# Tuning an antibody Fv against a copper amine oxidase N-terminal domain-containing protein

The target, from Paenibacillaceae: MYGELNIDDMPLVSAPLLNIVNGRSEVPMRYLFELFGARVEWNKTTQTITAVKNGLSLKMTINSNIAYINGKTVHLDSPPHIIRYNTYVPLRFISESFGYEVEYNSADRSVDIWTGIMDNPSTQ

The starting Fv: VH: DVQLQESGPSLVKPSQTLSLTCSVTGDSFDDEDWSWIRKFPGNRLEYMGYVDEDGDTDYNPSLKSRISITRDTSKNQYYLDLNSVTTEDTATYYCANEYFRYWGQGTLVTVSA VL: DIVLTQSPATLSVTPGNSVSLSCRASQSVNIILHWYQQKSHESPRLLIKYVTLRSSGIPSRFRGRGRGTRFRLSINSVETEDFGMYFCQQLFDLPATFGGGTKLEIK

Predicted complex (target, then binder):
């Protein structure tokens, strides 16, 4: 069960397959953080993801509903998890943590995210 | 940036062990997995396996128990041993980082009697 | 193993024209499919990650699309430096696998 992802009114030609888990969309982690321009670190021993971009530090742990935004505890509806070789993360939580506006359309299972990144493709 | 350089013999006899070294320099990404890939004559690429920061490995099942990938973190070096080679193991061997963003120059290894 | 089939094997084009290269997977790889360029006597170079995201320094004439089992790489207005081999690669499941490649050559 998969929806479309739209970034700044631009449908991605190959929109990521959005897994709907407990009513929440999730996407491959590195795709999303690469799209948002964040640096990602993975710690295998603690199974911890750390993402950093300018004044934002986001930390999450595989299969944990507890995350940290700049050290402050927040609760996730859908924890990050590994499917085969790839880590998947909750789309809305991550996007809103970066300050982006997110809208989900249940009729066609699409997600719209407003980032400003795609408005200037020549600069990105 | 990260730079990778493969080194080792260019000629190996059948039934021997092919041993290569990948040397890594530059600003590294912490906790990277380091992979080996080979390119056969005819342009077919084959992923061989990786080693992570803890020394844990994942190997292509096609290489079964012939392959060993190890690391020496004090030297920033990663090693490939491929046992019992045949002429079918003739290929250009590359090391690469986890998501294959950085590749070494490649080294051609010929297996010949 | 997930088999990636690339077509055509060779694609001849006059510089300035546009081309499209195909990659088909034997089972879904979602969007975890990457494209590499390899010129003669060089190492593979990452062009596009996750179907659509150009790697740093890659010109905008390179564009990717697809999902699931069908993927394409488009090159608009091919330049002389674009000739060489192109490979798709999946990292959805281990072992990672590569397509057989498409050779882009001057017509």
């Amino acid at each position: 069960m998969y929806g479309e992802l739209n970034i700044d009114d631009m449908p991605l030609v190959s929109a990521p397959l959005l897994n709907i888990v407990n009513g929440r969309s999730e996407v491959p982690m590195r795709y999303l953080f690469e799209l948002f321009g964040a640096r990602v670190e993975w710690n295998k021993t603690t199974q911890t993801i750390t993402a950093v971009k300018n004044g934002l530090s986001l930390k999450m742990t595989i299969n944990s509903n507890i995350a940290y935004i700049n050290g402050k505890t927040v609760h996730l509806d859908s924890p990050p998890h590994i499917i085969r070789y790839n880590t998947y993360v909750p789309l809305r939580f991550i996007s809103e943590s970066f300050g982006y506006e997110v809208e989900y359309n249940s009729a066609d299972r699409s997600v719209d995210i407003w980032t400003g990144i795609m408005d200037n493709p020549s600069t990105q | 940036d990260v730079q990778l350089q493969e080194s080792g013999p260019s000629l190996v006899k059948p039934s021997q062990t092919l041993s290569l070294t990948c040397s890594v320099t530059g600003d590294s990404f912490d906790d990277e997995d380091w992979s080996w890939i080979r390119k056969f004559p005819g342009n077919r690429l084959e992923y061989m396996g990786y080693v992570d920061e803890d020394g844990d490995t994942d190997y292509n099942p096609s290489l079964k128990s012939r392959i060993s990938i190890t690391r020496d973190t004090s030297k920033n070096q990663y090693y490939l041993d491929l046992n019992s080679v045949t002429t079918e193991d003739t290929a250009t061997y590359y090391c690469a980082n986890e998501y294959f963003r950085y590749w070494g120059q490649g080294t051609l290894v010929t297996v010949s009697a | 193993d997930i088999v990636l089939t690339q077509s055509p094997a060779t694609l001849s084009v006059t510089p300035g024209n546009s081309v499209s290269l195909s990659c088909r997977a034997s089972q879904s790889v979602n969007i975890i499919l990457h494209w590499y360029q390899q010129k003669s006597h060089e190492s593979p170079r990452l062009l596009i990650k996750y179907v659509t995201l150009r790697s740093s320094g890659i010109p905008s004439r390179f564009r990717g699309r697809g999902r699931g089992t069908r993927f394409r790489l488009s090159i608009n207005s091919v330049e002389t430096e674009d000739f060489g081999m192109y490979f798709c690669q999946q990292l959805f499941d281990l072992p990672a696998t590569f397509g057989g490649g498409t050779k882009l050559e001057i017509k």

The site spans a helical patch (R30, Y31, E34, L35), the R84–N86 stretch, K44 and the residues around P16. Target residues have no prefix, while H: and L: mark the antibody's heavy and light chains, each numbered sequentially.

Every structure and change in binding here is predicted, not measured. Each variant is compared with the parent, the best design so far.

## L:N30D/L:I32L

Q: In CDR-L1, L:N30 lies against L17 and hydrogen-bonds to its backbone, while L:I32 rests on P28 and N86. What do aspartate and leucine do here?

A: The variant is expected to be a stronger binder and becomes the parent. L:D30 hydrogen-bonds to Y88, and L:L32 keeps only N86. A carboxylate is a good partner for a tyrosine hydroxyl, which may explain the gain.

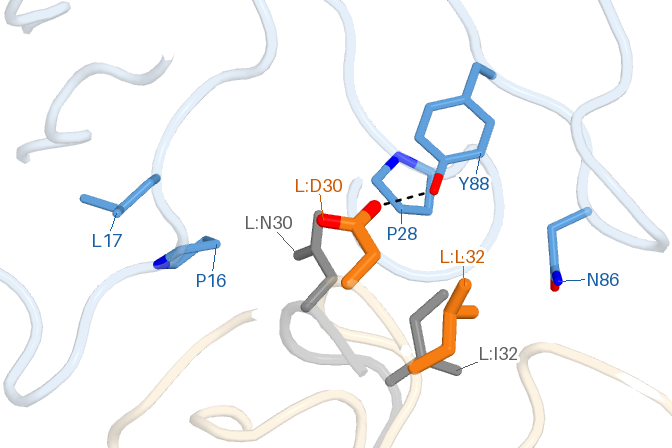
L:N30D/L:I32L near L17, P28, N86 and Y88, with old side chains gray, new ones orange and target residues blue. These views use one predicted model apiece and draw its polar contacts as dashes; the description keeps to bonds found in a majority of the models.

## H:Y99K/L:D30Y

Q: H:Y99, in CDR-H3, leans on R30 and hydrogen-bonds to it, and L:D30 bonds to Y88. Can lysine and tyrosine take over?

A: A much weaker binder is expected, with no reliable binding mode. Lysine may repel R30, and tyrosine may crowd the space beside Y88.

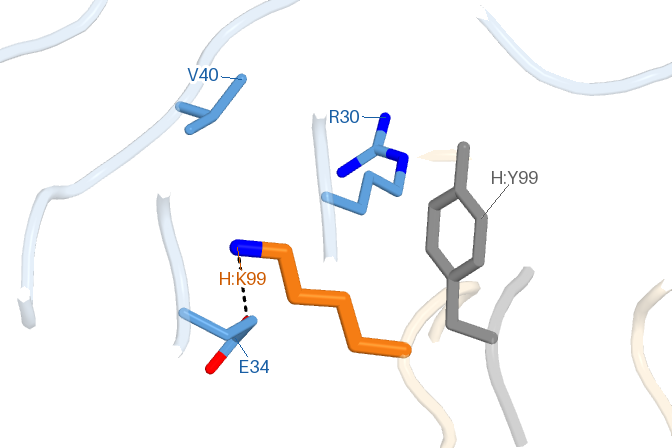
H:Y99K near R30 and E34.

## H:Y99F/L:D93Y

Q: What if H:Y99 loses its hydroxyl beside R30, and L:D93, touching Y85 from CDR-L3, becomes aromatic?

A: This pair is expected to be a weaker binder. H:F99 stays against R30 without the hydrogen bond, and L:Y93 lies on R84. Losing either that bond or an acid near R84 could be the cost.

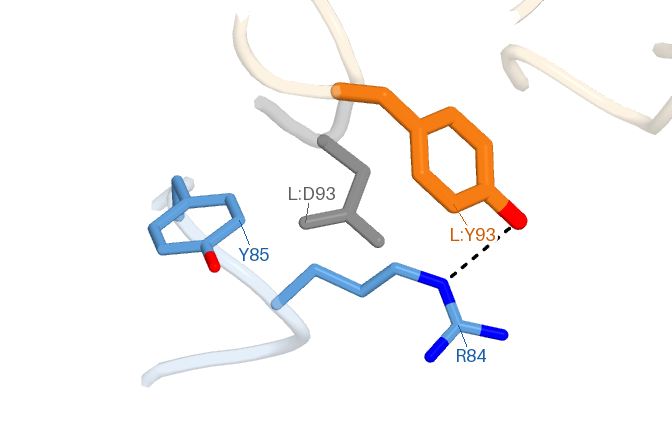
L:D93Y near R84 and Y85.

## H:E53Q/L:D30Y

Q: H:E53, in CDR-H2, only grazes K44. What follows when it is neutralized and tyrosine replaces the Y88-bonded L:D30?

A: We should expect a far weaker binder, again without a trustworthy pose. L:D30Y is common to both such results, making it the likely cause.

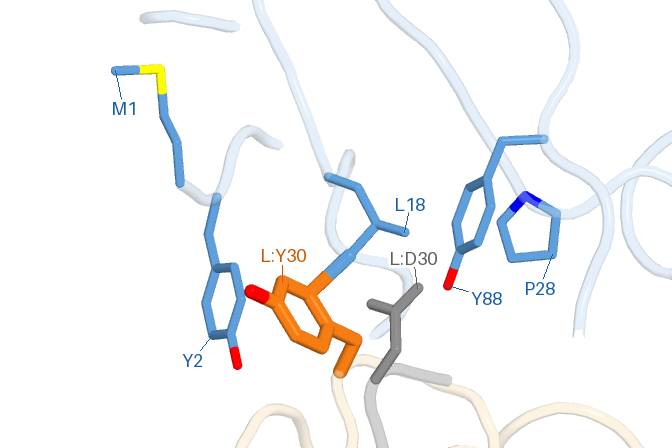
L:D30Y near Y2, P28 and Y88.

## L:L32N/L:F92W

Q: L:L32 touches N86, while L:F92 covers I83 and R84 and bonds to N86 through its backbone. How do asparagine and a larger ring fare?

A: The variant is expected to be a weaker binder. L:N32 hydrogen-bonds to N86 and L:W92 additionally reaches N86 and Y88, but L:L53 loses E34 and L35. Gains on one patch may come at another's expense.

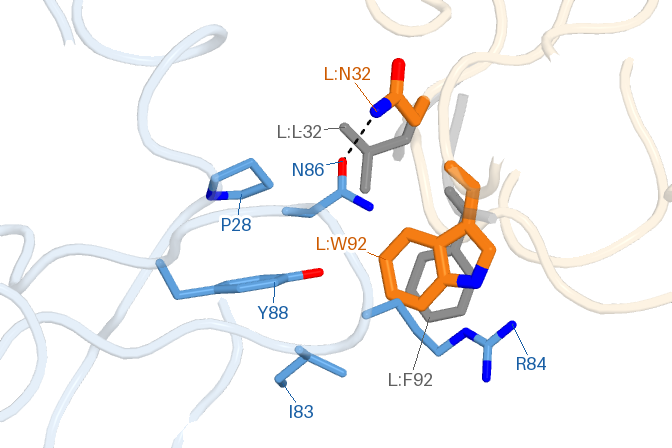
L:L32N/L:F92W near P28, I83, R84, N86 and Y88.

## H:D52N/L:T52V

Q: H:D52 forms a salt bridge with K44, and L:T52, in CDR-L2, sits against S14 and A15. What do similarly shaped replacements do?

A: Together they are expected to give a weaker binder. H:N52 has no lasting contact, and L:V52 moves to V13. The lost charge or the lost hydroxyl could be responsible.

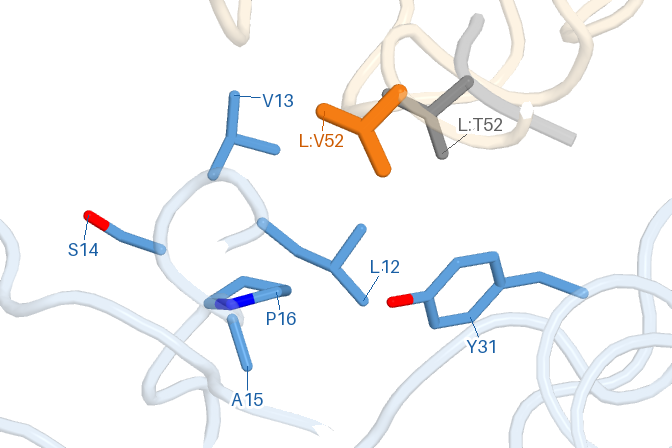
L:T52V near V13, S14 and A15.

## H:D31T/H:Y99N

Q: H:D31, in CDR-H1, has no steady partner, whereas H:Y99 holds R30. What happens with small polar residues at both?

A: Binding is expected to stay about the same, and the parent remains. H:T31 is still free and H:N99 just brushes E34, while L:V51 and L:T52 pick up V13. The R30 hydrogen bond looks dispensable, shifting suspicion for the H:Y99F/L:D93Y result toward L:D93Y.

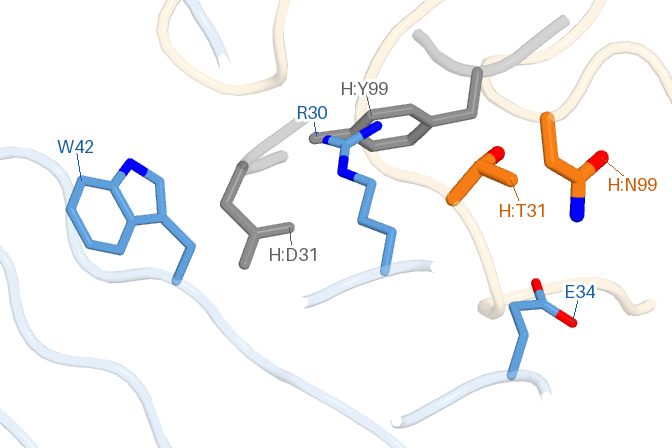
H:D31T/H:Y99N near R30, E34 and W42.

## H:D52R/L:T52R

Q: Can arginine replace both H:D52, paired with K44, and L:T52, beside S14 and A15?

A: The result is expected to be a much weaker binder, and no convincing complex emerges. H:R52 would bring positive charge toward K44, and L:R52 may be too long for its spot.

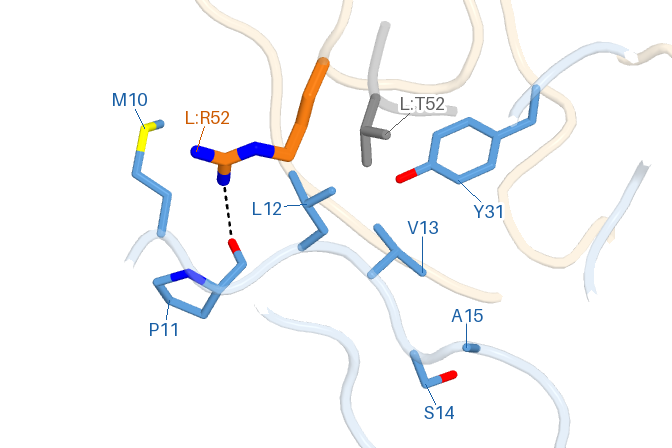
L:T52R near L12, S14, A15 and Y31.

## L:Q27Y/L:L32I

Q: L:Q27, in CDR-L1, makes no steady contact, and L:L32 touches N86. What comes of a tyrosine and a return to isoleucine?

A: A stronger binder is expected, and both mutations carry forward. L:Y27 lies against R84 and hydrogen-bonds to it, L:I32 regains P28, and L:F92 adds a backbone hydrogen bond with Y85. Tyrosine plausibly suits arginine by offering both a flat face and a polar tip, though the two mutations cannot be separated.

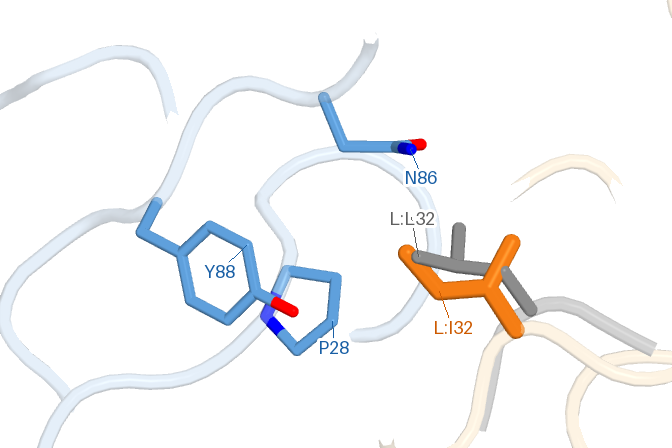
L:L32I near P28, N86 and Y88.

## L:T52H/L:L53M

Q: L:T52 now touches L12 and V13 and bonds to the L12 backbone, while L:L53 rests on Y31 and L35. How do histidine and methionine compare?

A: This variant is expected to be a stronger binder, so it is the new parent. L:H52 touches L12 and Y31 and hydrogen-bonds to the latter, and L:M53 spans Y31, E34 and L35. Their longer reach probably covers the helix better.

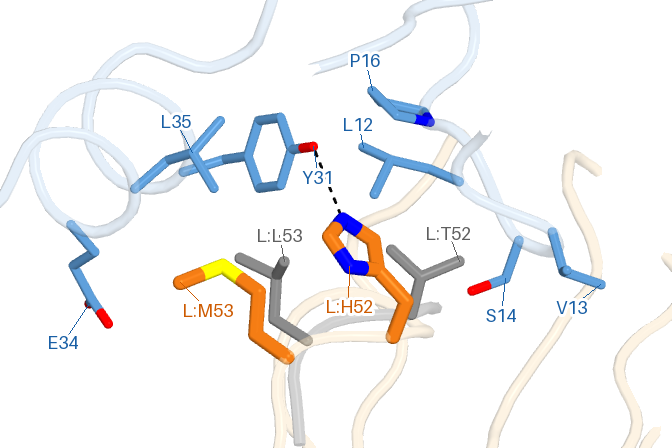
L:T52H/L:L53M near L12, Y31, E34 and L35.

## L:Y50N/L:L91Y

Q: L:Y50 lies across R30 and Y31, and L:L91 touches Y85 while its backbone bonds to N86. What if the first shrinks and the second grows?

A: Expect a far weaker binder. L:N50 hardly reaches Y31, and L:Y91 only skims N86. Both the helix and the Y85 loop seem to lose their fit.

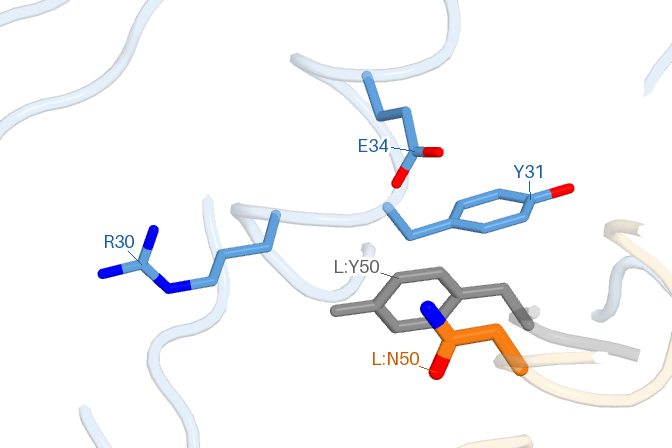
L:Y50N near R30, Y31 and E34.

## H:Y99N/L:I31S

Q: H:Y99 holds R30, and L:I31 nestles against P28 and Y31. Will asparagine and serine serve?

A: The pair is expected to make a much weaker binder. H:N99 has no steady contact, L:S31 touches P16 instead, and L:L91 and L:F92 release Y85. Since H:Y99N was tolerated earlier, the lost hydrophobic bulk of L:I31 is the likelier cause.

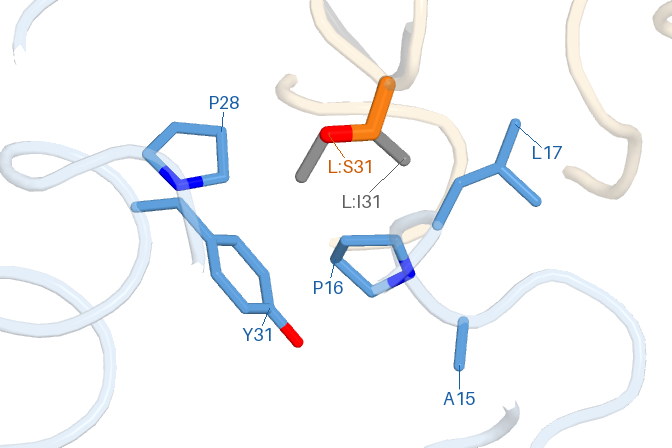
L:I31S near P16, P28 and Y31.

## L:Y50L/L:S56G

Q: L:Y50 covers R30 and Y31, and the backbone of L:S56 bonds to Q124. What do leucine and glycine change?

A: A far weaker binder is expected. L:L50 still touches both residues, but L:G56 loses Q124, the pose shifts, and L:L91 leaves Y85 and N86. The flat ring may help set the docking angle, although glycine could also contribute.

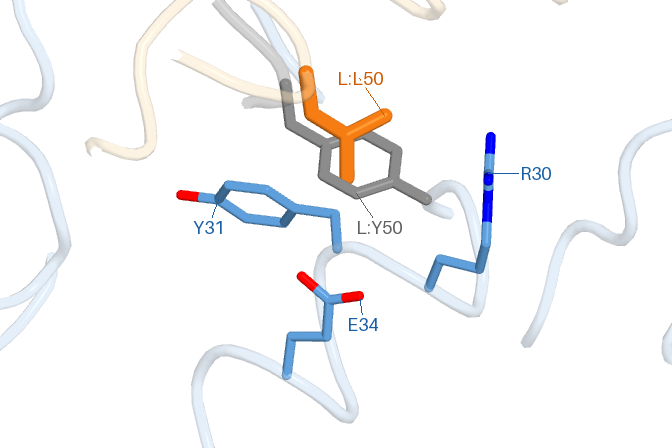
L:Y50L near R30, Y31 and E34.

## H:Y50R/L:Y50N

Q: H:Y50, in CDR-H2, rests on Y85, and L:Y50 on R30 and Y31. What happens without either ring?

A: The design is expected to be a much weaker binder. H:R50 finds no stable partner, L:N50 keeps only Y31, and CDR-L3 loses backbone bonds to Y85 and N86. Every variant lacking L:Y50 fares badly, suggesting that its ring matters, though each has another mutation.

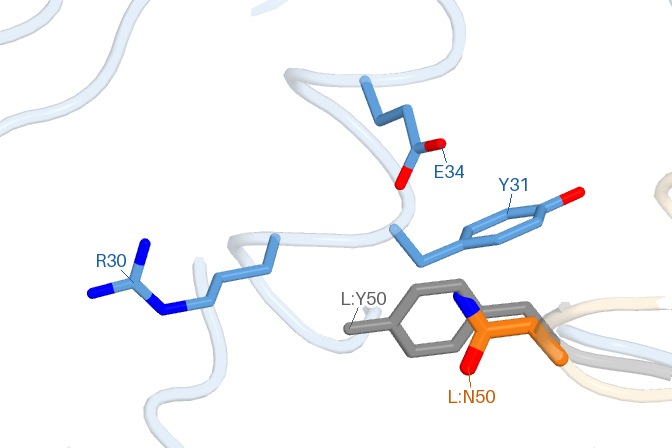
L:Y50N beside R30, Y31 and E34.

## H:D52G/L:V51L

Q: H:D52 pairs with K44, and L:V51 has no steady contact. How do glycine and leucine behave?

A: No real change in binding is expected, so the parent stays. H:G52 barely reaches K44, and L:L51 grazes S14, A15 and P16. H:D33 now forms a salt bridge with K44, perhaps compensating, so H:D52 itself appears replaceable.

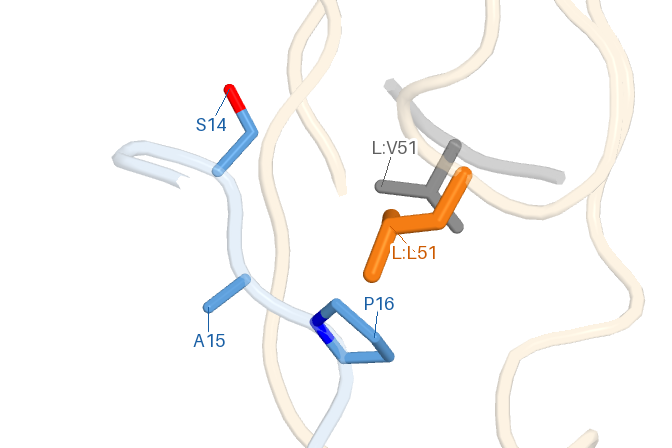
L:V51L near S14, A15 and P16.

## L:D30N/L:H52T

Q: L:D30 touches and bonds to Y88, and L:H52 engages L12 and Y31. What if both revert to their starting residues?

A: The reversion is expected to be a far weaker binder. L:N30 returns to L17, L:T52 only brushes S14, and L:F92 loses I83 and its Y85 bond. The hydrogen bonds to Y88 and Y31 may together keep the light chain seated.

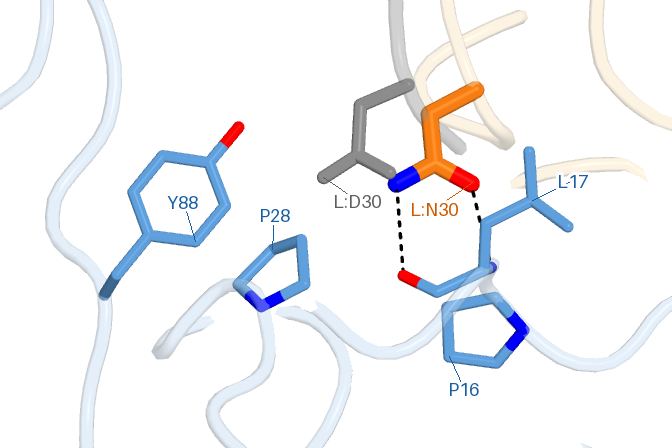
L:D30N near L17, P28 and Y88.

## L:M53E/L:D93S

Q: L:M53 spans Y31, E34 and L35, and L:D93 now forms a salt bridge with R84. What do glutamate and serine bring?

A: They are expected to yield a much weaker binder. L:E53 retains Y31 and L35 but sits close to the like-charged E34, and L:S93 offers R84 just a hydrogen bond. Repulsion and the lost salt bridge probably both hurt.

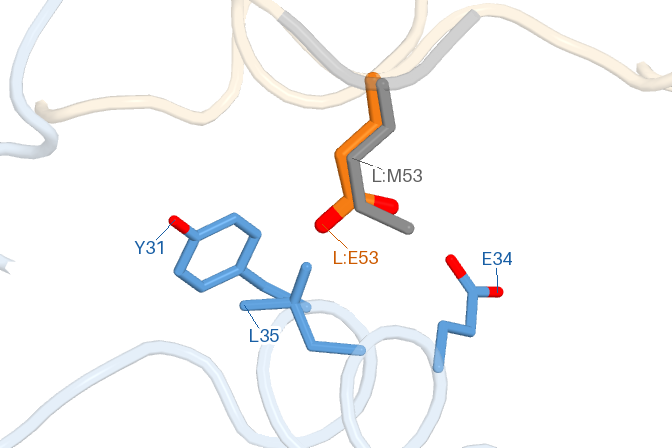
L:M53E near Y31, E34 and L35.

## The resulting design

The best design carries L:Q27Y/L:N30D/L:T52H/L:L53M, with L:I32 restored. It is expected to be a far stronger binder than the starting Fv, though its modelled interface is only moderately certain.

Its sequence: VH: DVQLQESGPSLVKPSQTLSLTCSVTGDSFDDEDWSWIRKFPGNRLEYMGYVDEDGDTDYNPSLKSRISITRDTSKNQYYLDLNSVTTEDTATYYCANEYFRYWGQGTLVTVSA VL: DIVLTQSPATLSVTPGNSVSLSCRASYSVDIILHWYQQKSHESPRLLIKYVHMRSSGIPSRFRGRGRGTRFRLSINSVETEDFGMYFCQQLFDLPATFGGGTKLEIK

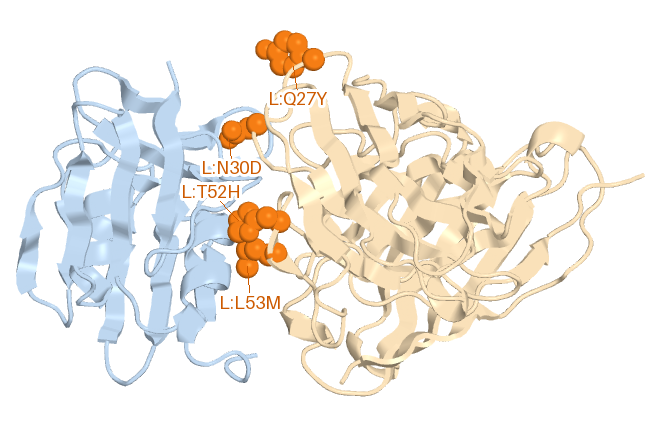
The whole final complex, with the target pale blue, the Fv pale orange and side chains that differ from the start as orange spheres.

## What this target wants

The predictions favor an interface carried mainly by the light chain, although paired mutations leave individual credit uncertain. Around the helix and P28, they favor an aromatic L:Y50, hydrophobic L:I31, L:I32 and L:M53, a hydrogen-bonding L:H52, and a positive L:K49 opposite E34.

From I83 to Y88, they favor a small acid, L:D30, facing Y88, with L:Y27 and the acidic L:D93 meeting R84. L:L91 and L:F92 supply hydrophobic contact and backbone hydrogen bonds. The heavy chain adds H:Y50 against Y85 and acids around K44, while H:Y99 and H:D52 look more negotiable.

The predictions disfavor a bulky residue at L:30, smaller ones at L:31 or L:50, and larger rings in CDR-L3. They also argue against negative charge beside E34 and positive charge facing K44 or R30.